The target is a DUF4352 domain-containing protein from Alphaproteobacteria.

Target sequence: MLRASAIVLALLLPTTAFAEERTVTIKGGQVSTEVGLTVQVKSIKLGEDATTVRLLASFDSQATNFINMNDEQNAYLAWGDAPEQRLHMRMIGENKWMRVANGQTMEGDLVFPGAVPDDTEKLTLVFNPGQDGDDTNAPGVTVPLDIKP

Starting nanobody, numbered sequentially along the chain: QVQLQESGGGLVQAGGSLRLSCAASGRTDSITKYGWYRQAPGKEREFVATILSDGDTNYADSVKGRFTISRDNAKNTVYLQMNSLKPEDTAVYYCAAWDFSGGSWIPRDAPPDYWGQGTQVTVSS

Backbone model:
């Protein structure tokens, strides 16, 4: 009794609903802010339904005991200056402010629903837009990313 | 939803080599980090190695240069190649996985979400 006879059903359920995703290992992709936050993007997965960024962050400061990387939950990934050229980060269920304590290293996968245009070569990852890098609550961070193959 | 099954443990003489395998099954497409831990009798479980989906690796100091973690994405399998084995490598070795499927922001040293049942490695002097 083989399930092979249901092979026609398997052909009709192509998981081809999505195009093949592309993962780019990011060289560089590291920024340090004046308050002592260091952010490093390790890789970015470019999909049709979502773009996923793998990130490390560490905080070493004499100014405060912690900061929030997502204080107003307004982080975005951009391929241009216009608001329509941005993907906004999906809210993280736990640790939604993306806190980093002094002496701590945090890591995560950050999900940005939507797709980056196929011909994009550069992205910018932005945390706490409009804030200075020495802000002791929500330091601004801008990370340039080269995603050209 | 993720199951981890180790294999490849056994008895080996000091100076020998052994390769452990960890077959991952279930909803593995959200698993971006795998690792190996070990636990010797009477000791706490300790970190051995991790590998990210992009191939980036990290090792405990006690195994650097002797152990190599790798993965085969087509087989959903993670390996630990153990060379130049010493009696102090004797332990139960556990496969581990971290699930990042909804987005997450966690300490780098956070405990894994999934564990295998372990495989015994015994290095005779």
């Amino acid at each position: 009794m083989l399930r092979a006879s249901a092979i026609v059903l398997a052909l009709l359920l192509p998981t081809t609903a999505f195009a093949e995703e592309r993962t780019v290992t990011i060289k560089g992709g590291q920024v340090s802010t004046e308050v002592g936050l260091t952010v490093q993007v390790k890789s970015i997965k470019l999909g049709e339904d979502a773009t996923t960024v793998r990130l490390l962050a560490s905080f070493d400061s004499q100014a405060t005991n912690f900061i929030n990387m997502n204080d107003e939950q307004n982080a975005y990934l951009a391929w241009g200056d216009a608001p329509e050229q941005r993907l906004h980060m999906r809210m993280i269920g736990e640790n939604k402010w993306m806190r980093v304590a002094n002496g701590q290293t945090m890591e995560g996968d950050l999900v940005f629903p939507g797709a980056v245009p196929d011909d994009t070569e550069k992205l910018t990852l932005v945390f706490n837009p409009g804030q200075d890098g020495d802000d002791t609550n929500a330091p601004g961070v801008t990370v340039p990313l080269d995603i050209k193959p | 939803q993720v199951q981890l099954q180790e294999s490849g443990g056994g008895l080996v003489q000091a100076g020998g080599s052994l390769r452990l395998s960890c077959a991952a099954s279930g909803r593995t497409d959200s698993i971006t980090k795998y690792g190996w831990y070990r636990q010797a009798p009477g000791k706490e479980r300790e970190f051995v190695a991790t590998i990210l989906s992009d191939g980036d690796t990290n090792y405990a100091d006690s195994v650097k240069g002797r152990f190599t973690i790798s993965r085969d994405n087509a087989k959903n399998t993670v390996y630990l190649q153990m060379n130049s084995l010493k009696p102090e490598d004797t332990a139960v070795y556990y496969c581990a996985a971290w699930d990042f499927s909804g987005g997450s922001w966690i300490p780098r040293d956070a405990p894994p979400d999934y564990w295998g049942q372990g495989t015994q490695v015994t290095v005779s002097s």

All structures and binding effects here come from computation, not from measurement.

Problem 1. Binder Trp105, in CDR3, packs against target residues including Leu55, Met69, Met98, Val100 and Met106, and hydrogen-bonds to the target backbone. Assess whether the Trp105 to Val variant is likely to gain or lose affinity.

Solution. It is likely to lose affinity, so the starting design remains the current lead. The variant cannot be placed reliably on the target. Valine is probably too small to fill this hydrophobic site.

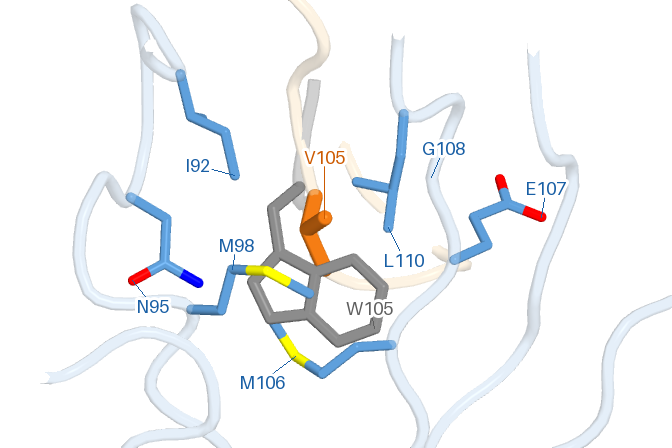
Trp105 to Val, with the old side chain gray, the new one orange and target residues, including Met98 and Met106, blue. Dashes in these pictures mark polar contacts in a single prediction; the text follows the consensus of the predictions, so the two can differ.

Problem 2. Binder Ser104, in CDR3, shares a backbone hydrogen bond with target Asp109. If we mutate Ser104 to Gly, should we expect the binder to improve?

Solution. No, expect no meaningful change; serine stays. Glycine only grazes the target, while binder Asp54 gains contact with target Ser43. The serine side chain seems to contribute little.

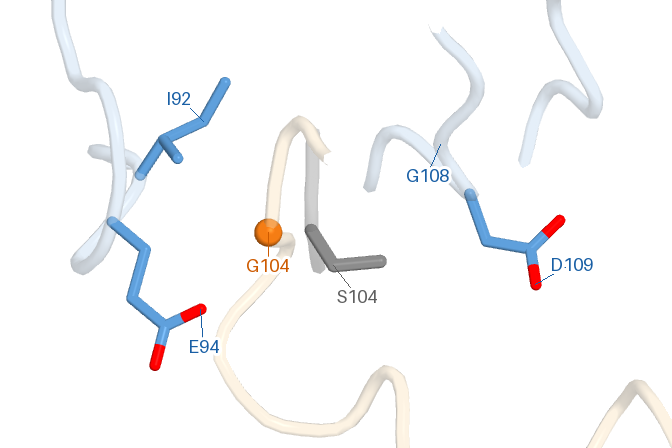
Ser104 to Gly, with target Ile92, Glu94, Gly108 and Asp109.

Problem 3. Binder Phe100, in CDR3, lies against target Glu107, Gly108 and Asp109. Is Phe100 to His likely to hurt the interaction?

Solution. Yes, it likely does, and phenylalanine is kept. No dependable bound arrangement emerges. The smaller, more polar ring may cover this stretch of strand less well.

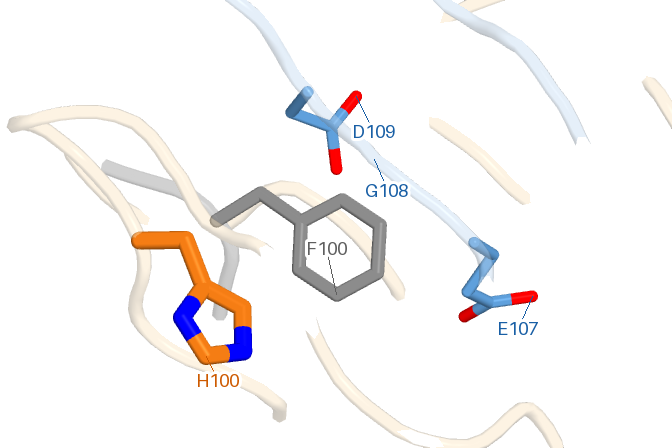
Phe100 to His, with target Glu107, Gly108 and Asp109.

Problem 4. Binder Trp105 touches target Glu107 as well as its hydrophobic neighbors. How would Trp105 to Arg change the interaction?

Solution. It is predicted to weaken it, so tryptophan stays. The variant's contacts are uncertain, but burying a charge among methionines and other nonpolar side chains is probably costly.

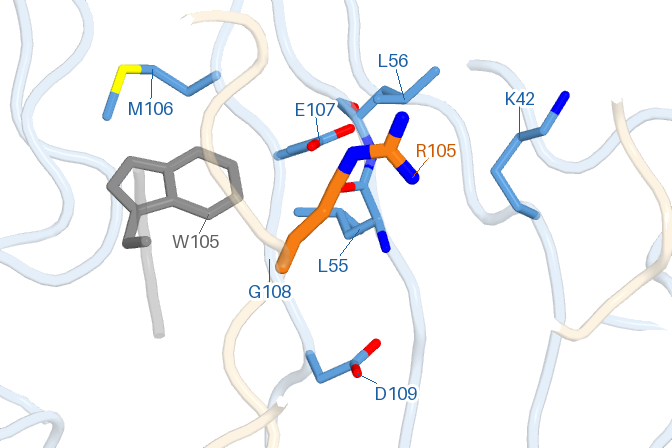
Trp105 to Arg, laid onto the earlier design's pose, with target Leu55, Met106 and Glu107.

Problem 5. Binder Ile106, in CDR3, pairs its backbone with that of target Glu107. Assess whether Ile106 to Arg is likely to gain or lose affinity.

Solution. It is likely to gain affinity, and this variant becomes the current lead. The backbone bond persists, and binder Trp105 adds contact with target Ile92. A positive charge may suit the acidic neighborhood of Glu107, although no salt bridge from the arginine appears.

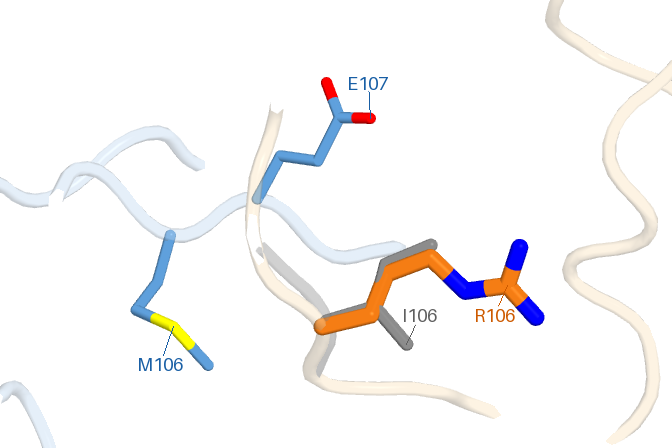
Ile106 to Arg, with target Met106 and Glu107.

Problem 6. In the current lead, binder Trp105 reaches target Ile92 and Asn95 besides its hydrophobic site, and bonds to the backbone of target Arg99. Should we expect Trp105 to Leu to improve the binder?

Solution. No, expect a decline; the mutation is dropped. Leucine retains only target Met98 and Met106, though binder Asp54 gains a salt bridge to target Arg54. Hydrophobicity alone apparently cannot replace the broad indole ring and its hydrogen bond.

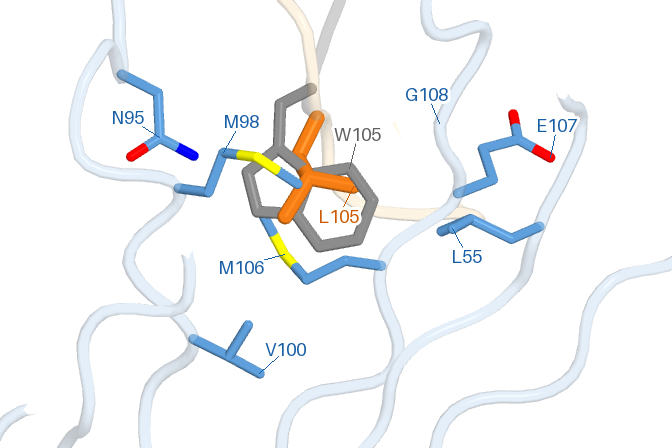
Trp105 to Leu, with target Leu55, Met98, Val100 and Met106.

Problem 7. Binder Arg108, in CDR3, makes a backbone hydrogen bond with target Thr105 and rests against it and Glu107. Is Arg108 to Val likely to hurt the interaction?

Solution. No, it is predicted to help, and Val108 joins Arg106 in the current lead. Valine keeps the same contacts, while binder Ser104 loses its bond to target Asp109 and binder Trp105 leaves target Ile92. The contacts do not explain the gain; perhaps a beta-branched residue favors the extended backbone that strand pairing needs.

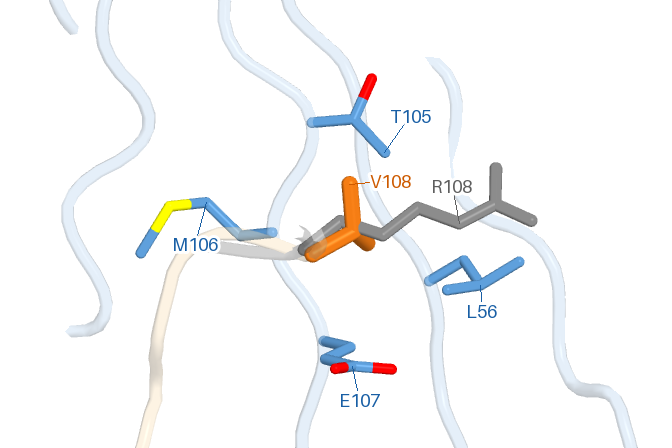
Arg108 to Val, with target Leu56, Thr105 and Glu107.

Problem 8. Binder Gly102, in CDR3, only brushes target Gly93. How would Gly102 to Arg change the interaction?

Solution. It is expected to weaken it, so glycine stays. Arginine forms a backbone bond with Gly93, binder Leu52 meets target Arg54, and binder Asp54 engages target Ser43 and Arg54. These gains leave the decline unexplained, though the loop may need glycine's flexibility.

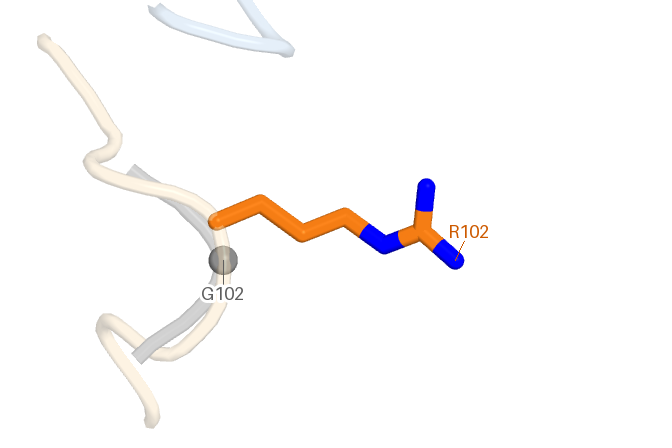
Gly102 to Arg, with no target residue close enough to be drawn.

Problem 9. Binder Leu52, in CDR2, makes only marginal contact with target Arg54. Assess whether Leu52 to Ala is likely to gain or lose affinity.

Solution. It is likely to gain affinity, and Ala52 is carried forward. Alanine sits against target Arg54, while binder Asp54 gains packing and a salt bridge with that arginine, plus a hydrogen bond to target Ser43. Binder Phe100 loses contact with target Glu107 and Gly108. The smaller side chain plausibly lets CDR2 settle closer.

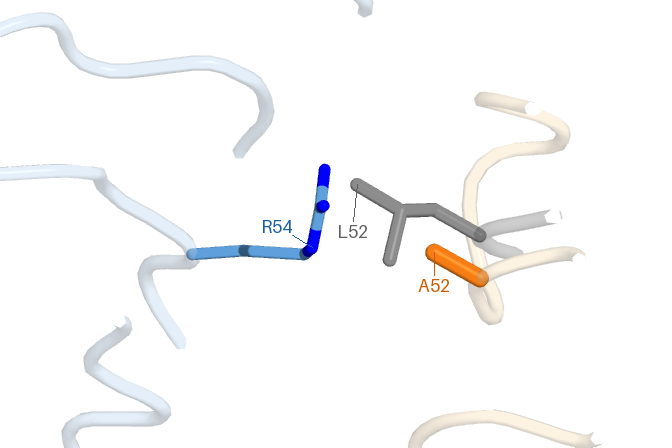
Leu52 to Ala, with target Arg54.

Problem 10. Binder Arg106 holds target Glu107 through a backbone hydrogen bond. If we mutate Arg106 to Ser, should we expect improvement?

Solution. No, expect a decline; arginine is retained. Serine makes the same bond, so the contacts offer no explanation. Losing a positive charge near the glutamate may be the cost.

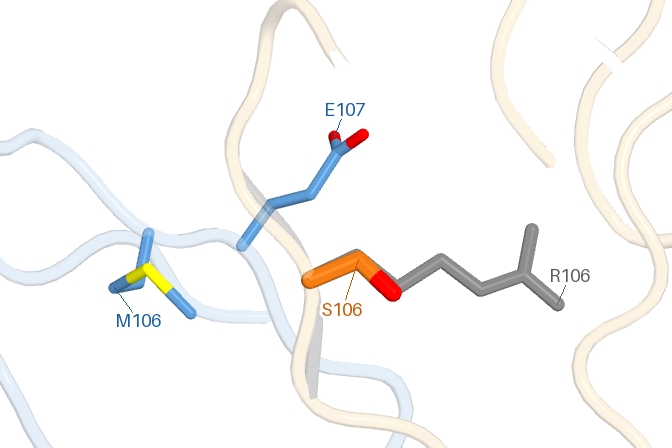
Arg106 to Ser, with target Met106 and Glu107.

Problem 11. Binder Asp56, in CDR2, forms salt bridges with target Lys42 and Arg54. Is Asp56 to Ile likely to hurt the interaction?

Solution. Yes, it likely hurts, and the current lead stands. Isoleucine merely leans on Lys42, and binder Ser53 gains a hydrogen bond to target Asp109. Neither seems to repay the lost charge pairing.

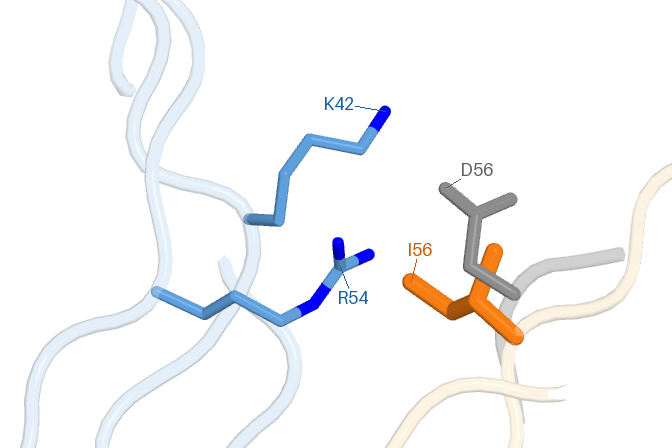
Asp56 to Ile, with target Lys42 and Arg54.

Problem 12. Binder Asp54, in CDR2, hydrogen-bonds to target Ser43 and forms a salt bridge with target Arg54, packing against both. How would Asp54 to Ser change the interaction?

Solution. It is predicted to weaken it greatly, so aspartate stays. Serine hardly reaches the target. Binder Asp56 also loses its bridge to target Arg54, and binder Phe100 loses target Asp109, suggesting that the aspartate steadies a wider network.

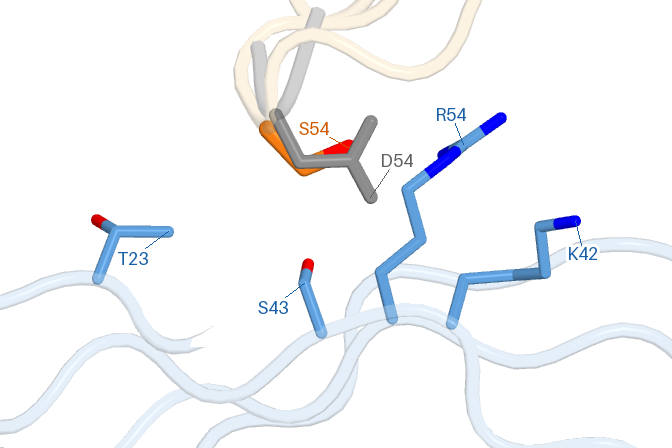
Asp54 to Ser, with target Thr23, Lys42, Ser43 and Arg54.

Problem 13. Binder Arg106, next to Trp105, pairs with the backbone of target Glu107. Assess whether Arg106 to Trp is likely to gain or lose affinity.

Solution. It is likely to lose a great deal, and the mutation is dropped. The backbone bond survives, but binder Phe100 loses contact with target Asp109. Beyond removing the charge, the bulky ring may disturb how CDR3 sits.

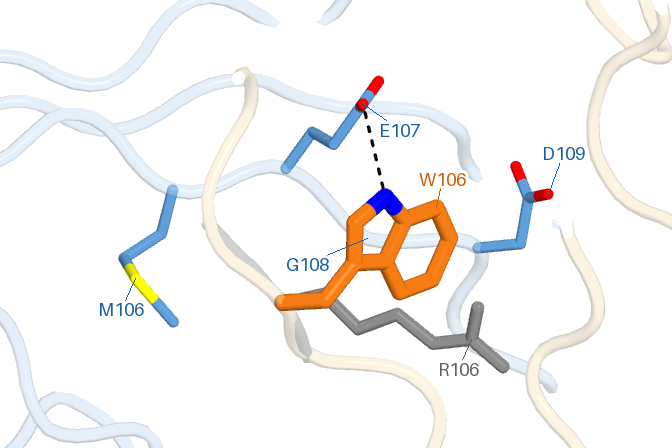
Arg106 to Trp, with target Met106, Glu107, Gly108 and Asp109.

Problem 14. Binder Asp54 makes polar contacts with target Ser43 and Arg54. If we mutate Asp54 to Asn, should we expect the binder to improve?

Solution. No, expect a decline; aspartate is kept. Asparagine still packs against both residues, but without the hydrogen bond or salt bridge. Binder Asp56 loses its bridge to target Arg54, and binder Ser104 loses the bond to target Asp109 that it makes in the current lead. Shape apparently preserves the packing, while the network needs the charge.

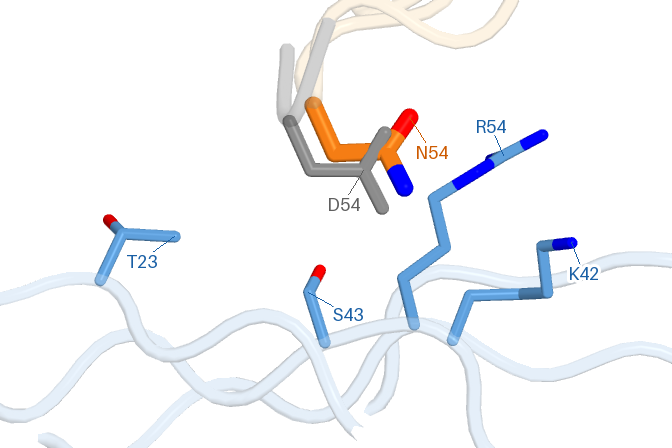
Asp54 to Asn, with target Thr23, Lys42, Ser43 and Arg54.

Problem 15. Binder Arg106 bonds to the backbone of target Glu107 in a design that now carries Ala52 and Val108. Is Arg106 to Ile, restoring the starting residue, likely to hurt the interaction?

Solution. Yes, it likely does, so arginine stays. The backbone bond remains, and binder Ser104 gains a hydrogen bond to the backbone of target Asp109. Longer-range attraction could account for a preference that these contacts do not explain.

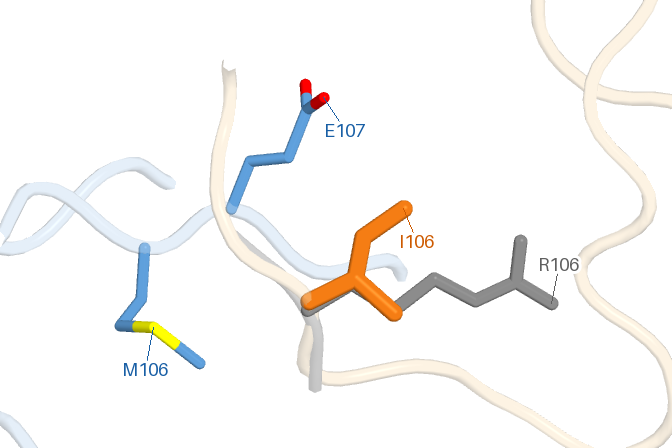
Arg106 to Ile, with target Met106 and Glu107.

Problem 16. Binder Asp56 pairs its charge with target Lys42 and Arg54. How would Asp56 to Gly change the interaction?

Solution. It is expected to weaken it, leaving the current lead unchanged. Glycine makes no lasting target contact, although binder Ser53 again bonds to target Asp109. Since both isoleucine and glycine fall short, the missing carboxylate is the likely cause.

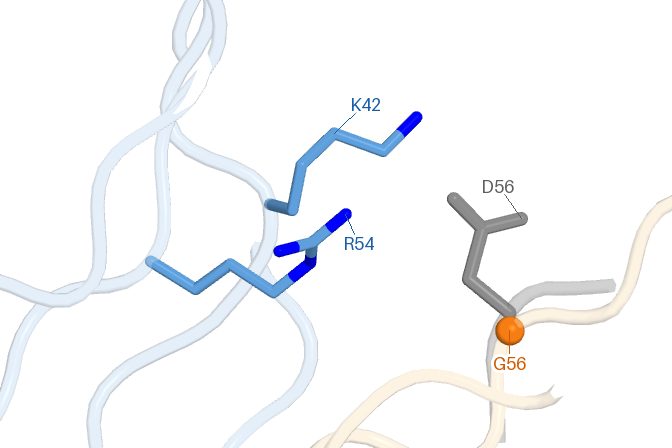
Asp56 to Gly, with target Lys42 and Arg54.

Problem 17. Binder Arg106 lies along the target strand, hydrogen-bonded to Glu107. Assess whether Arg106 to Asn is likely to gain or lose affinity.

Solution. It is likely to lose affinity, and arginine remains. The backbone bond is again unchanged. A neutral polar side chain seems no substitute for a long, positive one.

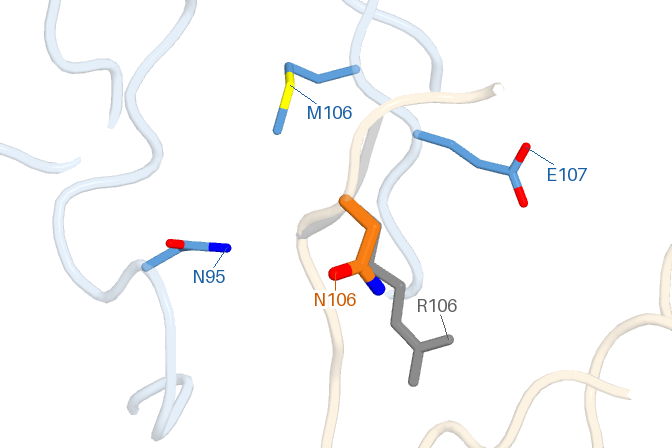
Arg106 to Asn, with target Asn95, Met106 and Glu107.

Problem 18. Binder Val108 shares a backbone bond with target Thr105 and packs against it and Glu107. Should we expect Val108 to Ser to improve the binder?

Solution. No, expect a decline; valine stays. Serine keeps the backbone bond but trades the packing for a hydrogen bond to target Glu107, and binder Trp105 loses a backbone hydrogen bond to target Asn95. Valine's nonpolar bulk and strand preference probably outweigh the new bond.

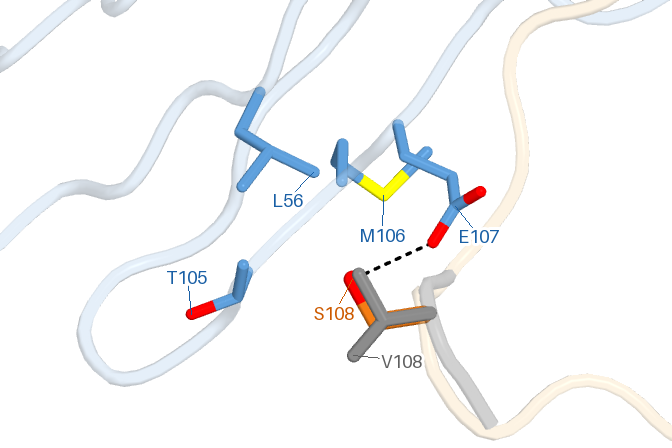
Val108 to Ser, with target Leu56, Thr105 and Glu107.

The best design overall combines Leu52 to Ala, Ile106 to Arg and Arg108 to Val. It is predicted to bind far better than the start, with moderate confidence in its modelled interface.

Final sequence: QVQLQESGGGLVQAGGSLRLSCAASGRTDSITKYGWYRQAPGKEREFVATIASDGDTNYADSVKGRFTISRDNAKNTVYLQMNSLKPEDTAVYYCAAWDFSGGSWRPVDAPPDYWGQGTQVTVSS

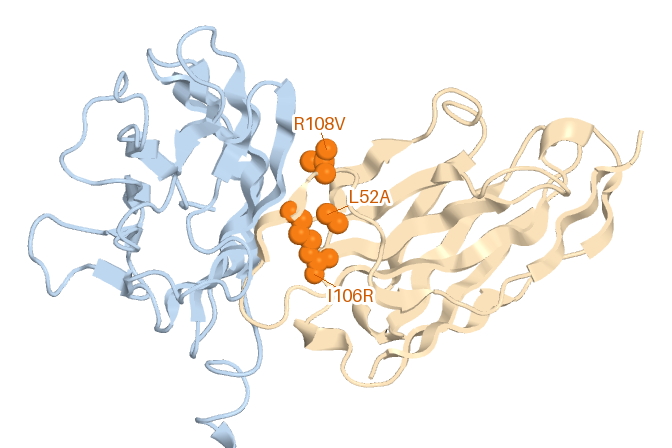
The whole final complex, with the target pale blue, the binder pale orange and the side chains that differ from the start as orange spheres.

The predictions favor a binder whose CDR3 pairs, backbone to backbone, with the target strand at Thr105, Glu107 and Asp109. Binder Trp105 anchors this arrangement among target Leu55, Met69, Met98, Val100 and Met106, and binder Phe100 covers target Asp109 and Val111. Side chains matter even where the backbone makes the bond: among those tried, arginine is preferred at binder position 106 and compact, branched valine at 108, while 104 tolerates glycine. From CDR1, binder Lys33 adds a salt bridge to target Glu107, though no variant tests it.

In CDR2, the predictions favor a small residue at 52 and aspartates at 54 and 56, facing target Lys42, Ser43 and Arg54. They disfavor neutralizing either aspartate, putting a smaller or charged residue at binder position 105, histidine at 100, arginine at 102 or serine at 108. The largest predicted losses come from serine at binder position 54 and tryptophan at 106.